Client: The target is a peptidase A2 domain-containing protein from the Patescibacteria group.

Target sequence: MKFPYLKQPNLLNPQQPWISRPIIPIRISHKNNSLNISALIDSGADFCLFHSEIGRRLDIEIEKGKTLKFFGIEGSPINAHLHLVKIQVIDIDHSVTIPIAFTESPGVVAILGQLGFFDNFRIKFEKDRNIIEVTPVKRK

Starting nanobody, numbered sequentially: EVQLVESGGGVVQPGGSLRLSCVASRILSRLSARAWYRQTPGNQRDWLATITNGGATGYADSVKGRFTVSRDNAKNTVYLQMNSLRPEDTALYYCRDTLFLYWGQGTLVTVSS

Co-folded model of the target and the binder:
């Protein structure tokens, strides 16, 4: 399935007010709750990392997940709680349950990282053509 | 359930101005940005401008300097001020939440002499 890159505000540099990022539409589900959200595909992230507000909208009891602590690119500690969440890339008839770390860190919105997401999907980045190709793979 | 409602579209002469509004039916996340798009018949929706909850803005080259996006968070409202309008700005204008993937129904802008 092919998706365009999306324009996103550049929060770190107002003089370059937007950048194109590999952001895709996903459906996320937990028990009987689901949401459609935009998520960044980030091959440099070890984990799928979402802001806890997204988890709370799924009625996830964030604090009951296994605690993780790791460091962002600046060396600042990031505390997170791990939960299993079902995801579906919109327009792909394929759902997977993956671990998602939820954090209160203000710099995090929704990031799809190596563990879980790249384990289950082949990604082709063609930024010059404005195309991200997402293909489910059989891993388990 | 969140609804986004665009308003302020209409007919205007070239060189004129319009102000569009996008109202959310309830408070959206501070994580969200709000974006404006436009669509002409037979084409995909073109991104125009985005504003973050904190007020940082970005514009497409085709509208930079002519269009200004602003927000009033107390009213859950985002505005698009469109100046120096041209016939090629004639389109259906949409508002979108960039995190939760909500669209409005659109408001029509017609620029003709």
């Amino acid at each position: 399935m092919k998706f365009p890159y999306l324009k996103q505000p550049n929060l770190l540099n107002p003089q370059q007010p937007w950048i194109s990022r590999p952001i895709i539409p996903i459906r996320i589900s937990h028990k009987n709750n689901s949401l459609n959200i935009s998520a960044l595909i980030d091959s440099g992230a070890d984990f799928c990392l979402f802001h806890s507000e997204i988890g709370r909208r799924l009625d996830i009891e964030i604090e009951k997940g296994k605690t993780l602590k790791f460091f962002g690119i600046e060396g600042s500690p990031i505390n997170a709680h791990l939960h299993l969440v079902k995801i579906q890339v919109i327009d792909i008839d394929h759902s997977v349950t993956i671990p998602i770390a939820f954090t209160e860190s203000p710099g995090v919105v929704a990031i799809l990282g190596q563990l879980g997401f790249f384990d289950n999907f082949r990604i082709k980045f063609e930024k010059d053509r404005n195309i991200i190709e997402v293909t489910p793979v059989k891993r388990k | 359930e969140v609804q986004l409602v665009e308003s302020g579209g209409g007919v205007v002469q070239p060189g004129g101005s319009l102000r569009l509004s996008c109202v959310a039916s309830r408070i959206l996340s501070r994580l969200s940005a709000r974006a404006w798009y436009r669509q002409t018949p037979g084409n995909q929706r073109d991104w125009l401008a985005t504003i973050t909850n904190g007020g940082a803005t970005g514009y497409a080259d085709s509208v930079k300097g002519r269009f200004t996006v602003s927000r009033d968070n107390a009213k859950n409202t985002v505005y698009l001020q469109m100046n120096s309008l041209r016939p090629e700005d004639t389109a259906l204008y949409y508002c979108r939440d960039t995190l939760f993937l909500y669209w409005g129904q659109g408001t029509l802008v017609t620029v003709s002499s």

Consultant: Every structure here, and every verdict on whether a change helps binding, is computed rather than measured.

Client: Does the binder's S29Y mutant enhance binding to the target?

Consultant: No, it is predicted to reduce binding. Ser29, in CDR1, hydrogen-bonds to the target's Glu53, on a helix. With tyrosine there is no reliable pose; the bulky ring may hold its hydroxyl too far out to replace serine's.

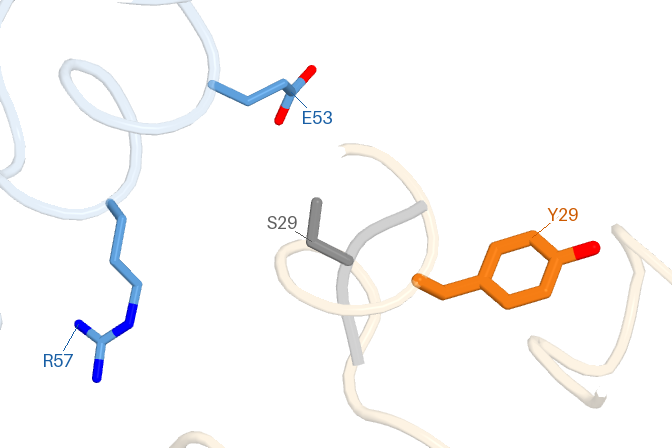
S29Y near the target's Glu53 and Arg57, with the old side chain gray, the new one orange and target residues blue. These views use one predicted model apiece and draw its polar contacts as dashes; the description keeps to bonds found in a majority of the models.

Client: In the model, does T98N+L99M tighten or loosen the complex?

Consultant: It loosens the modelled complex. Both CDR3 residues make backbone hydrogen bonds with the target's strand residue Ser38, and Leu99 also rests against the target's Val109. The mutant's placement is uncertain, and neither change can be blamed alone.

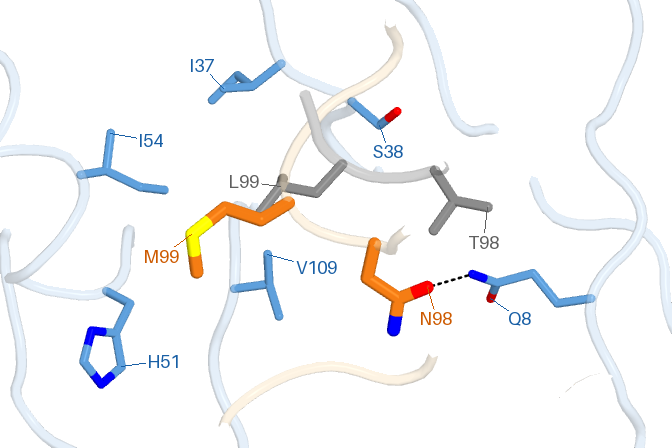
T98N+L99M among target residues including Gln8, Ser38 and Val109.

Client: Does A56N render the binder less effective?

Consultant: Yes, less effective, by prediction. Ala56 in CDR2 only grazes the target's Leu11, yet the asparagine mutant has no dependable pose. So faint a contact doesn't explain the loss.

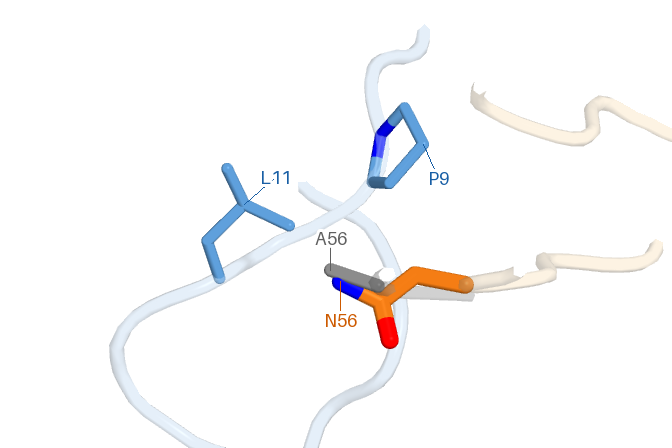
A56N beside the target's Pro9 and Leu11.

Client: Any binding penalty from G58V?

Consultant: None predicted, and no bonus either. Gly58 in CDR2 skims the target's Pro17 and Trp18, while valine settles against its Pro9 and Trp18. The added nonpolar contact brings no clear gain, so glycine stays.

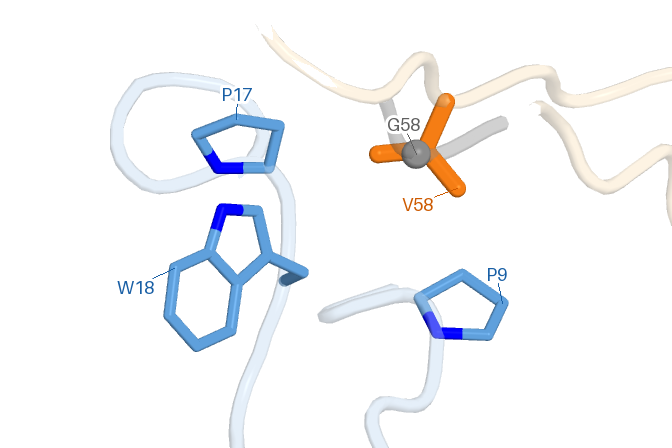
G58V with the target's Pro9, Pro17 and Trp18.

Client: Is binding preserved in the S29D+L101K mutant?

Consultant: No, computed binding is reduced, and the pose is doubtful. Aspartate puts a negative charge where Ser29 bonds to the target's acidic Glu53. Lysine puts a positive one where CDR3's Leu101 lies against the target's Pro25, Asn36, Ile37 and Ser38. Either could be responsible.

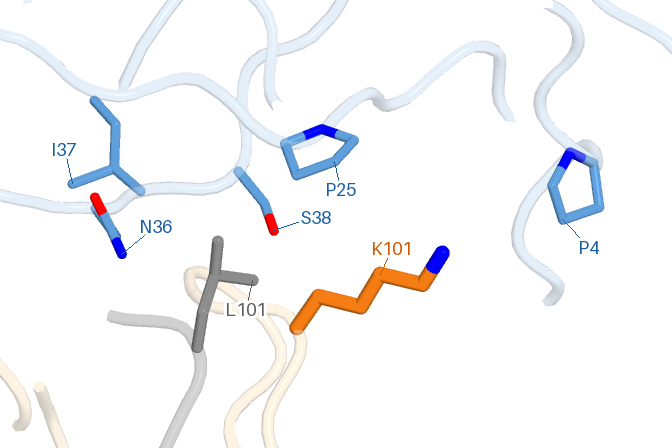
L101K near the target's Pro25, Asn36, Ile37 and Ser38.

Client: If we swap in T50S, does the binder hold on any differently?

Consultant: Yes, it is expected to lose hold. Thr50 in CDR2 presses on the target's Pro9, and serine yields no trustworthy pose. Serine keeps the hydroxyl but lacks the methyl, which suggests that this group matters against the proline ring.

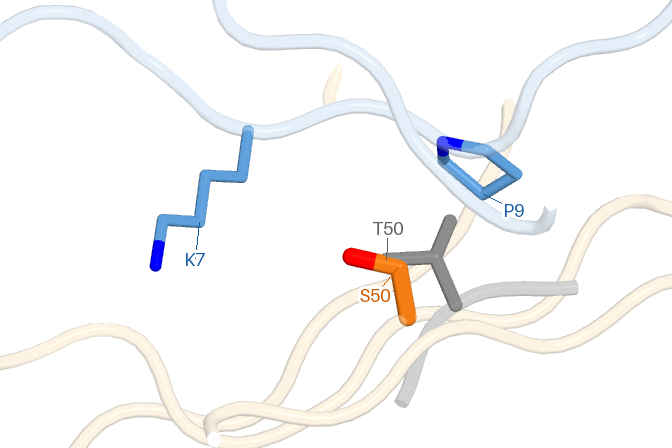
T50S beside the target's Lys7 and Pro9.

Client: Does L101V enhance binding?

Consultant: No, predicted binding is essentially unaltered. Valine keeps leucine's contacts with the target's Pro25, Asn36 and Ile37 but drops Ser38. It adds a backbone-to-backbone hydrogen bond with Asn36, and the binder's Arg96 now bonds to Ser38. A smaller hydrophobic residue seems acceptable, but Leu101 stays.

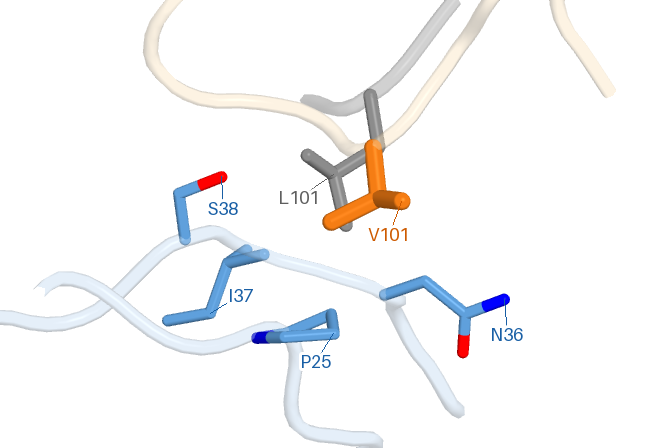
L101V with the target's Pro25, Asn36, Ile37 and Ser38.

Client: Does L99E tighten or loosen the complex?

Consultant: The model has it loosening, with no settled pose. Leu99 pairs its backbone with the target's Ser38 and lays its side chain on the target's Val109. Glutamate could in principle keep that backbone bond, so the likelier trouble is a charge in a greasy spot.

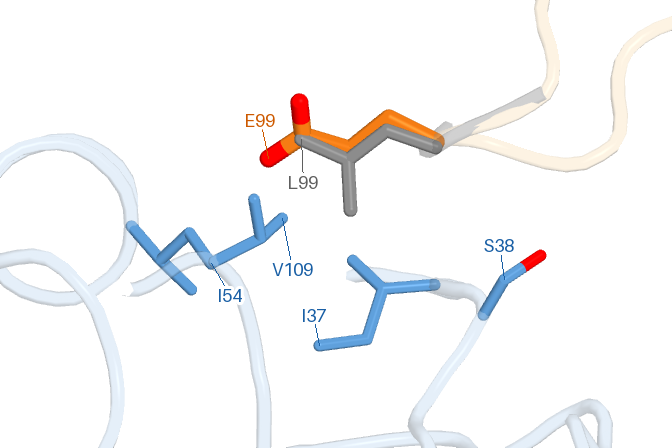
L99E laid onto the earlier design's pose, near the target's Ile37, Ser38, Ile54 and Val109.

Client: Does F100Q make the binder less effective?

Consultant: Yes, the prediction is less effective. Phe100 in CDR3 nestles against the target's Leu35, Ile37 and Arg57, where a strand meets a helix. The glutamine mutant can't be placed with confidence, plausibly because a flexible amide is a poor substitute for a broad aromatic face.

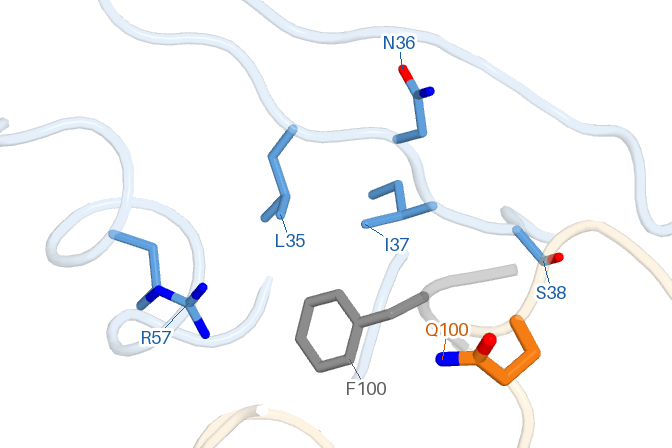
F100Q near the target's Leu35, Ile37 and Arg57.

Client: Is there a binding penalty from L31V?

Consultant: Yes, a predicted penalty. Leu31 in CDR1 leans on the target's His51 and Glu53, and valine leaves the pose unresolved. Both side chains are hydrophobic, so leucine's longer reach may be what counts.

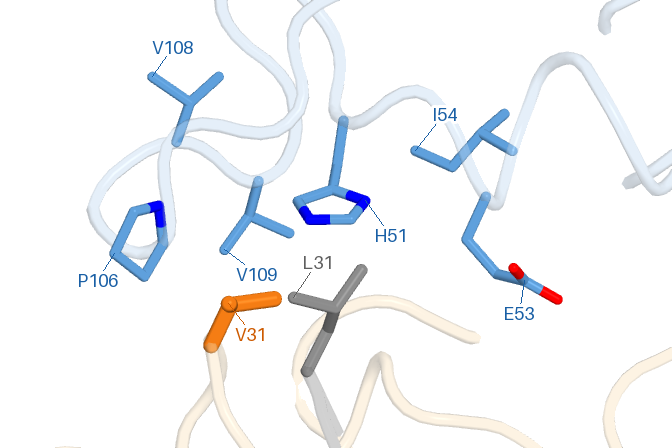
L31V among target residues including His51, Glu53 and Ile54.

Client: Is binding preserved with A33W?

Consultant: Preserved and improved, in the model. Ala33 in CDR1 has no consistent contact, whereas tryptophan reaches the target's Gln8 and Pro9. Aromatic rings sit well against proline, and this one probably fills unused space. This becomes the best design so far.

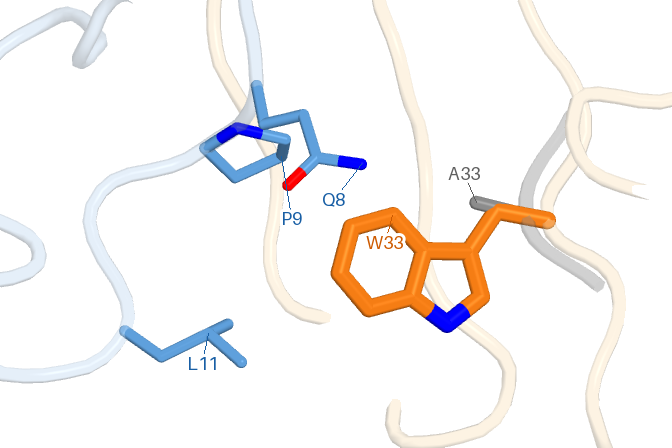
A33W with the target's Gln8, Pro9 and Leu11.

Client: If we add Y59V to that, does the binder hold on differently?

Consultant: Yes, it is predicted to hold on better. In the Trp33 design, CDR2's Tyr59 only brushes the target's Pro17 and Trp18, and valine brushes Trp18 alone. However, the binder's framework residue Asp61 gains a hydrogen bond to Trp18, so the benefit may be indirect. Val59 joins Trp33 in the best design so far.

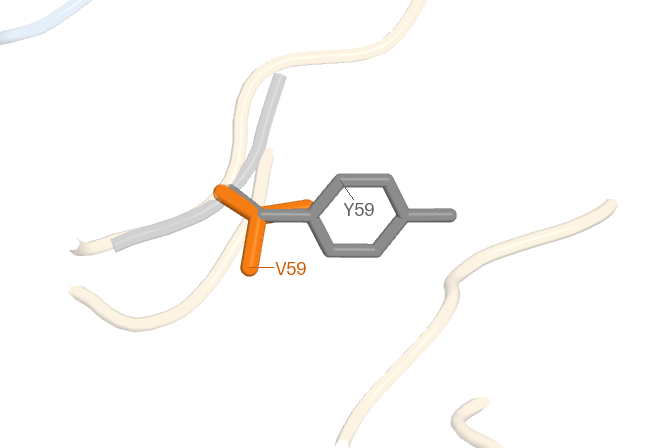
Y59V, with no target residue close enough to be drawn.

Client: Does W33F+L101D enhance binding?

Consultant: No, predicted binding falls sharply. Phenylalanine still meets the target's Gln8 and Pro9, but aspartate loses Leu101's hold on the target's Pro25, Asn36 and Ile37. The binder's Asp61 also loses its bond to Trp18. Suspicion falls on the charge at 101, though the changes aren't tested separately.

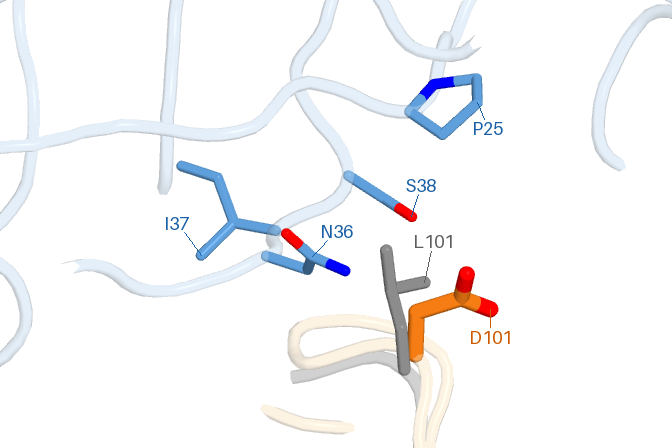
L101D near the target's Pro25, Asn36, Ile37 and Ser38.

Client: Does T52V+V59I tighten or loosen the modelled complex?

Consultant: It loosens it. In CDR2, Val52 touches the target's Pro9 as threonine does, and Ile59 makes only glancing contact with the target's Pro17 and Trp18. The binder's Asp61 again loses its bond to Trp18, which may explain the drop, but I can't assign that to either change.

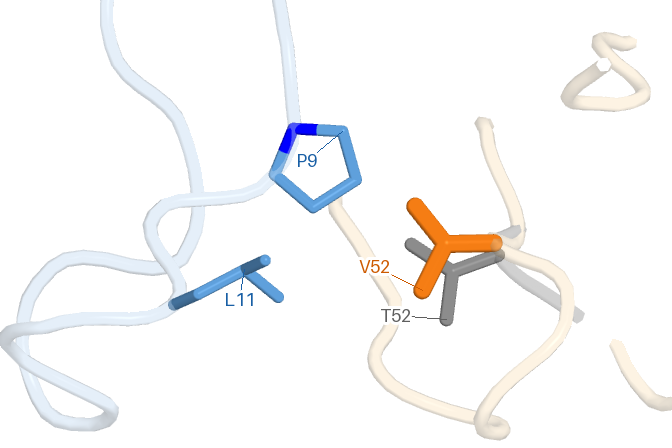
T52V beside the target's Pro9 and Leu11.

Client: Does T98V render the binder less effective?

Consultant: No, about equally effective in the prediction. The backbone hydrogen bond to the target's Ser38 survives, so threonine's hydroxyl appears dispensable. The change isn't carried forward.

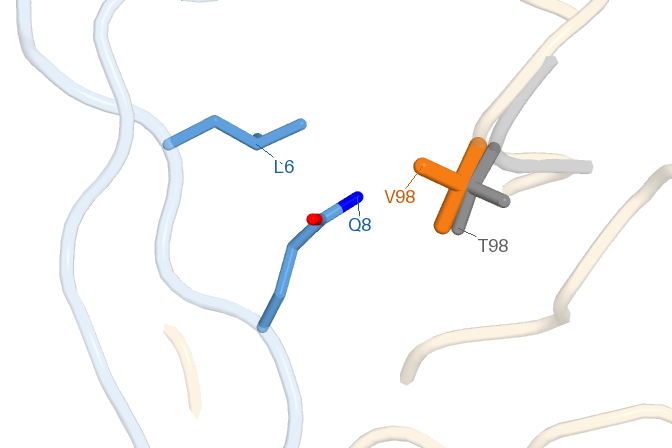
T98V near the target's Leu6 and Gln8.

Client: Any binding penalty from T98D+F100Y?

Consultant: None; the model shows a bonus. Asp98 keeps the backbone bond to the target's Ser38. Tyr100 retains phenylalanine's contacts with the target's Leu35, Ile37, Ile54 and Arg57, and adds hydrogen bonds to Glu53 and Arg57. A ring with a polar tip suits a hydrophobic patch with a charged rim, although neither change is tested alone. Both enter the best design so far.

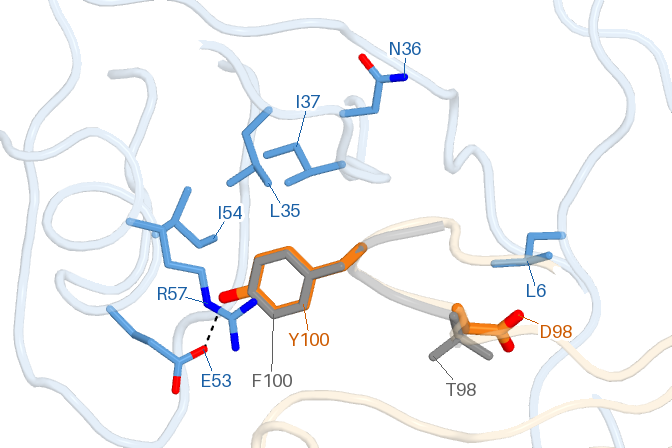
T98D+F100Y with target residues including Leu35, Ile37, Glu53, Ile54 and Arg57.

Client: Is binding preserved in the T57S mutant?

Consultant: Yes, essentially preserved, as computed. Either residue at this CDR2 position just skirts the target's Pro9 and Pro17, so the methyl probably has little to do. Thr57 stays.

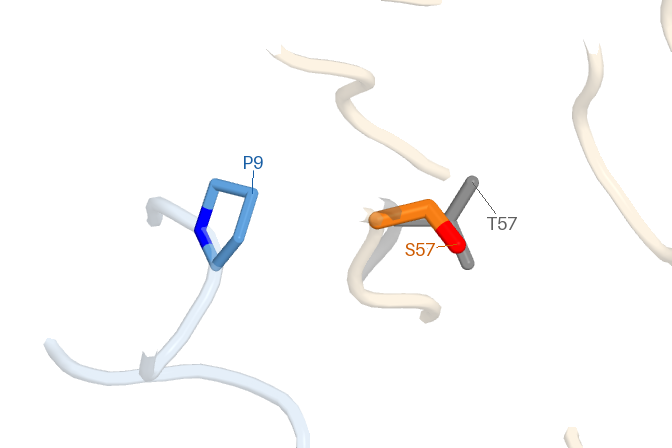
T57S near the target's Pro9.

Client: Which design is best overall?

Consultant: The one carrying A33W+Y59V+T98D+F100Y. It is predicted to bind far better than the starting nanobody, and its interface is modelled with confidence.

Its sequence: EVQLVESGGGVVQPGGSLRLSCVASRILSRLSWRAWYRQTPGNQRDWLATITNGGATGVADSVKGRFTVSRDNAKNTVYLQMNSLRPEDTALYYCRDDLYLYWGQGTLVTVSS

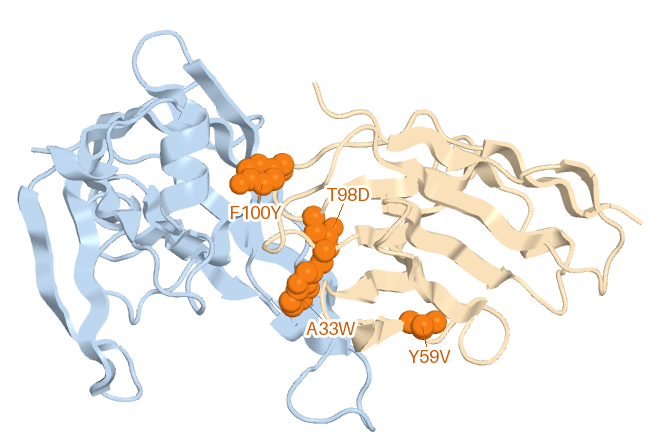
The whole final complex, with the target pale blue, the binder pale orange and side chains that differ from the start as orange spheres.

Client: So what does this target want from a binder?

Consultant: The predictions favor a CDR3 whose residues 98 and 99 make backbone bonds with the target's Ser38. Position 98 accepts threonine or valine, and aspartate alongside Tyr100. They favor leucine at 99, an aromatic ring at 100, and leucine or valine at 101.

Around the target's Pro9, they favor the binder's large Trp33 together with Thr50 and Thr52. The target's Trp18 is met by the binder's framework Trp47 and by Asp61, whose hydrogen bond appears with valine at 59. By the target's Glu53, they favor the binder's small, polar Ser29 and the reach of Leu31.

On the binder, they argue against charge at 99 and probably 101, glutamine at 100, tyrosine at 29, asparagine at 56, and shortening the side chains at 31 or 50.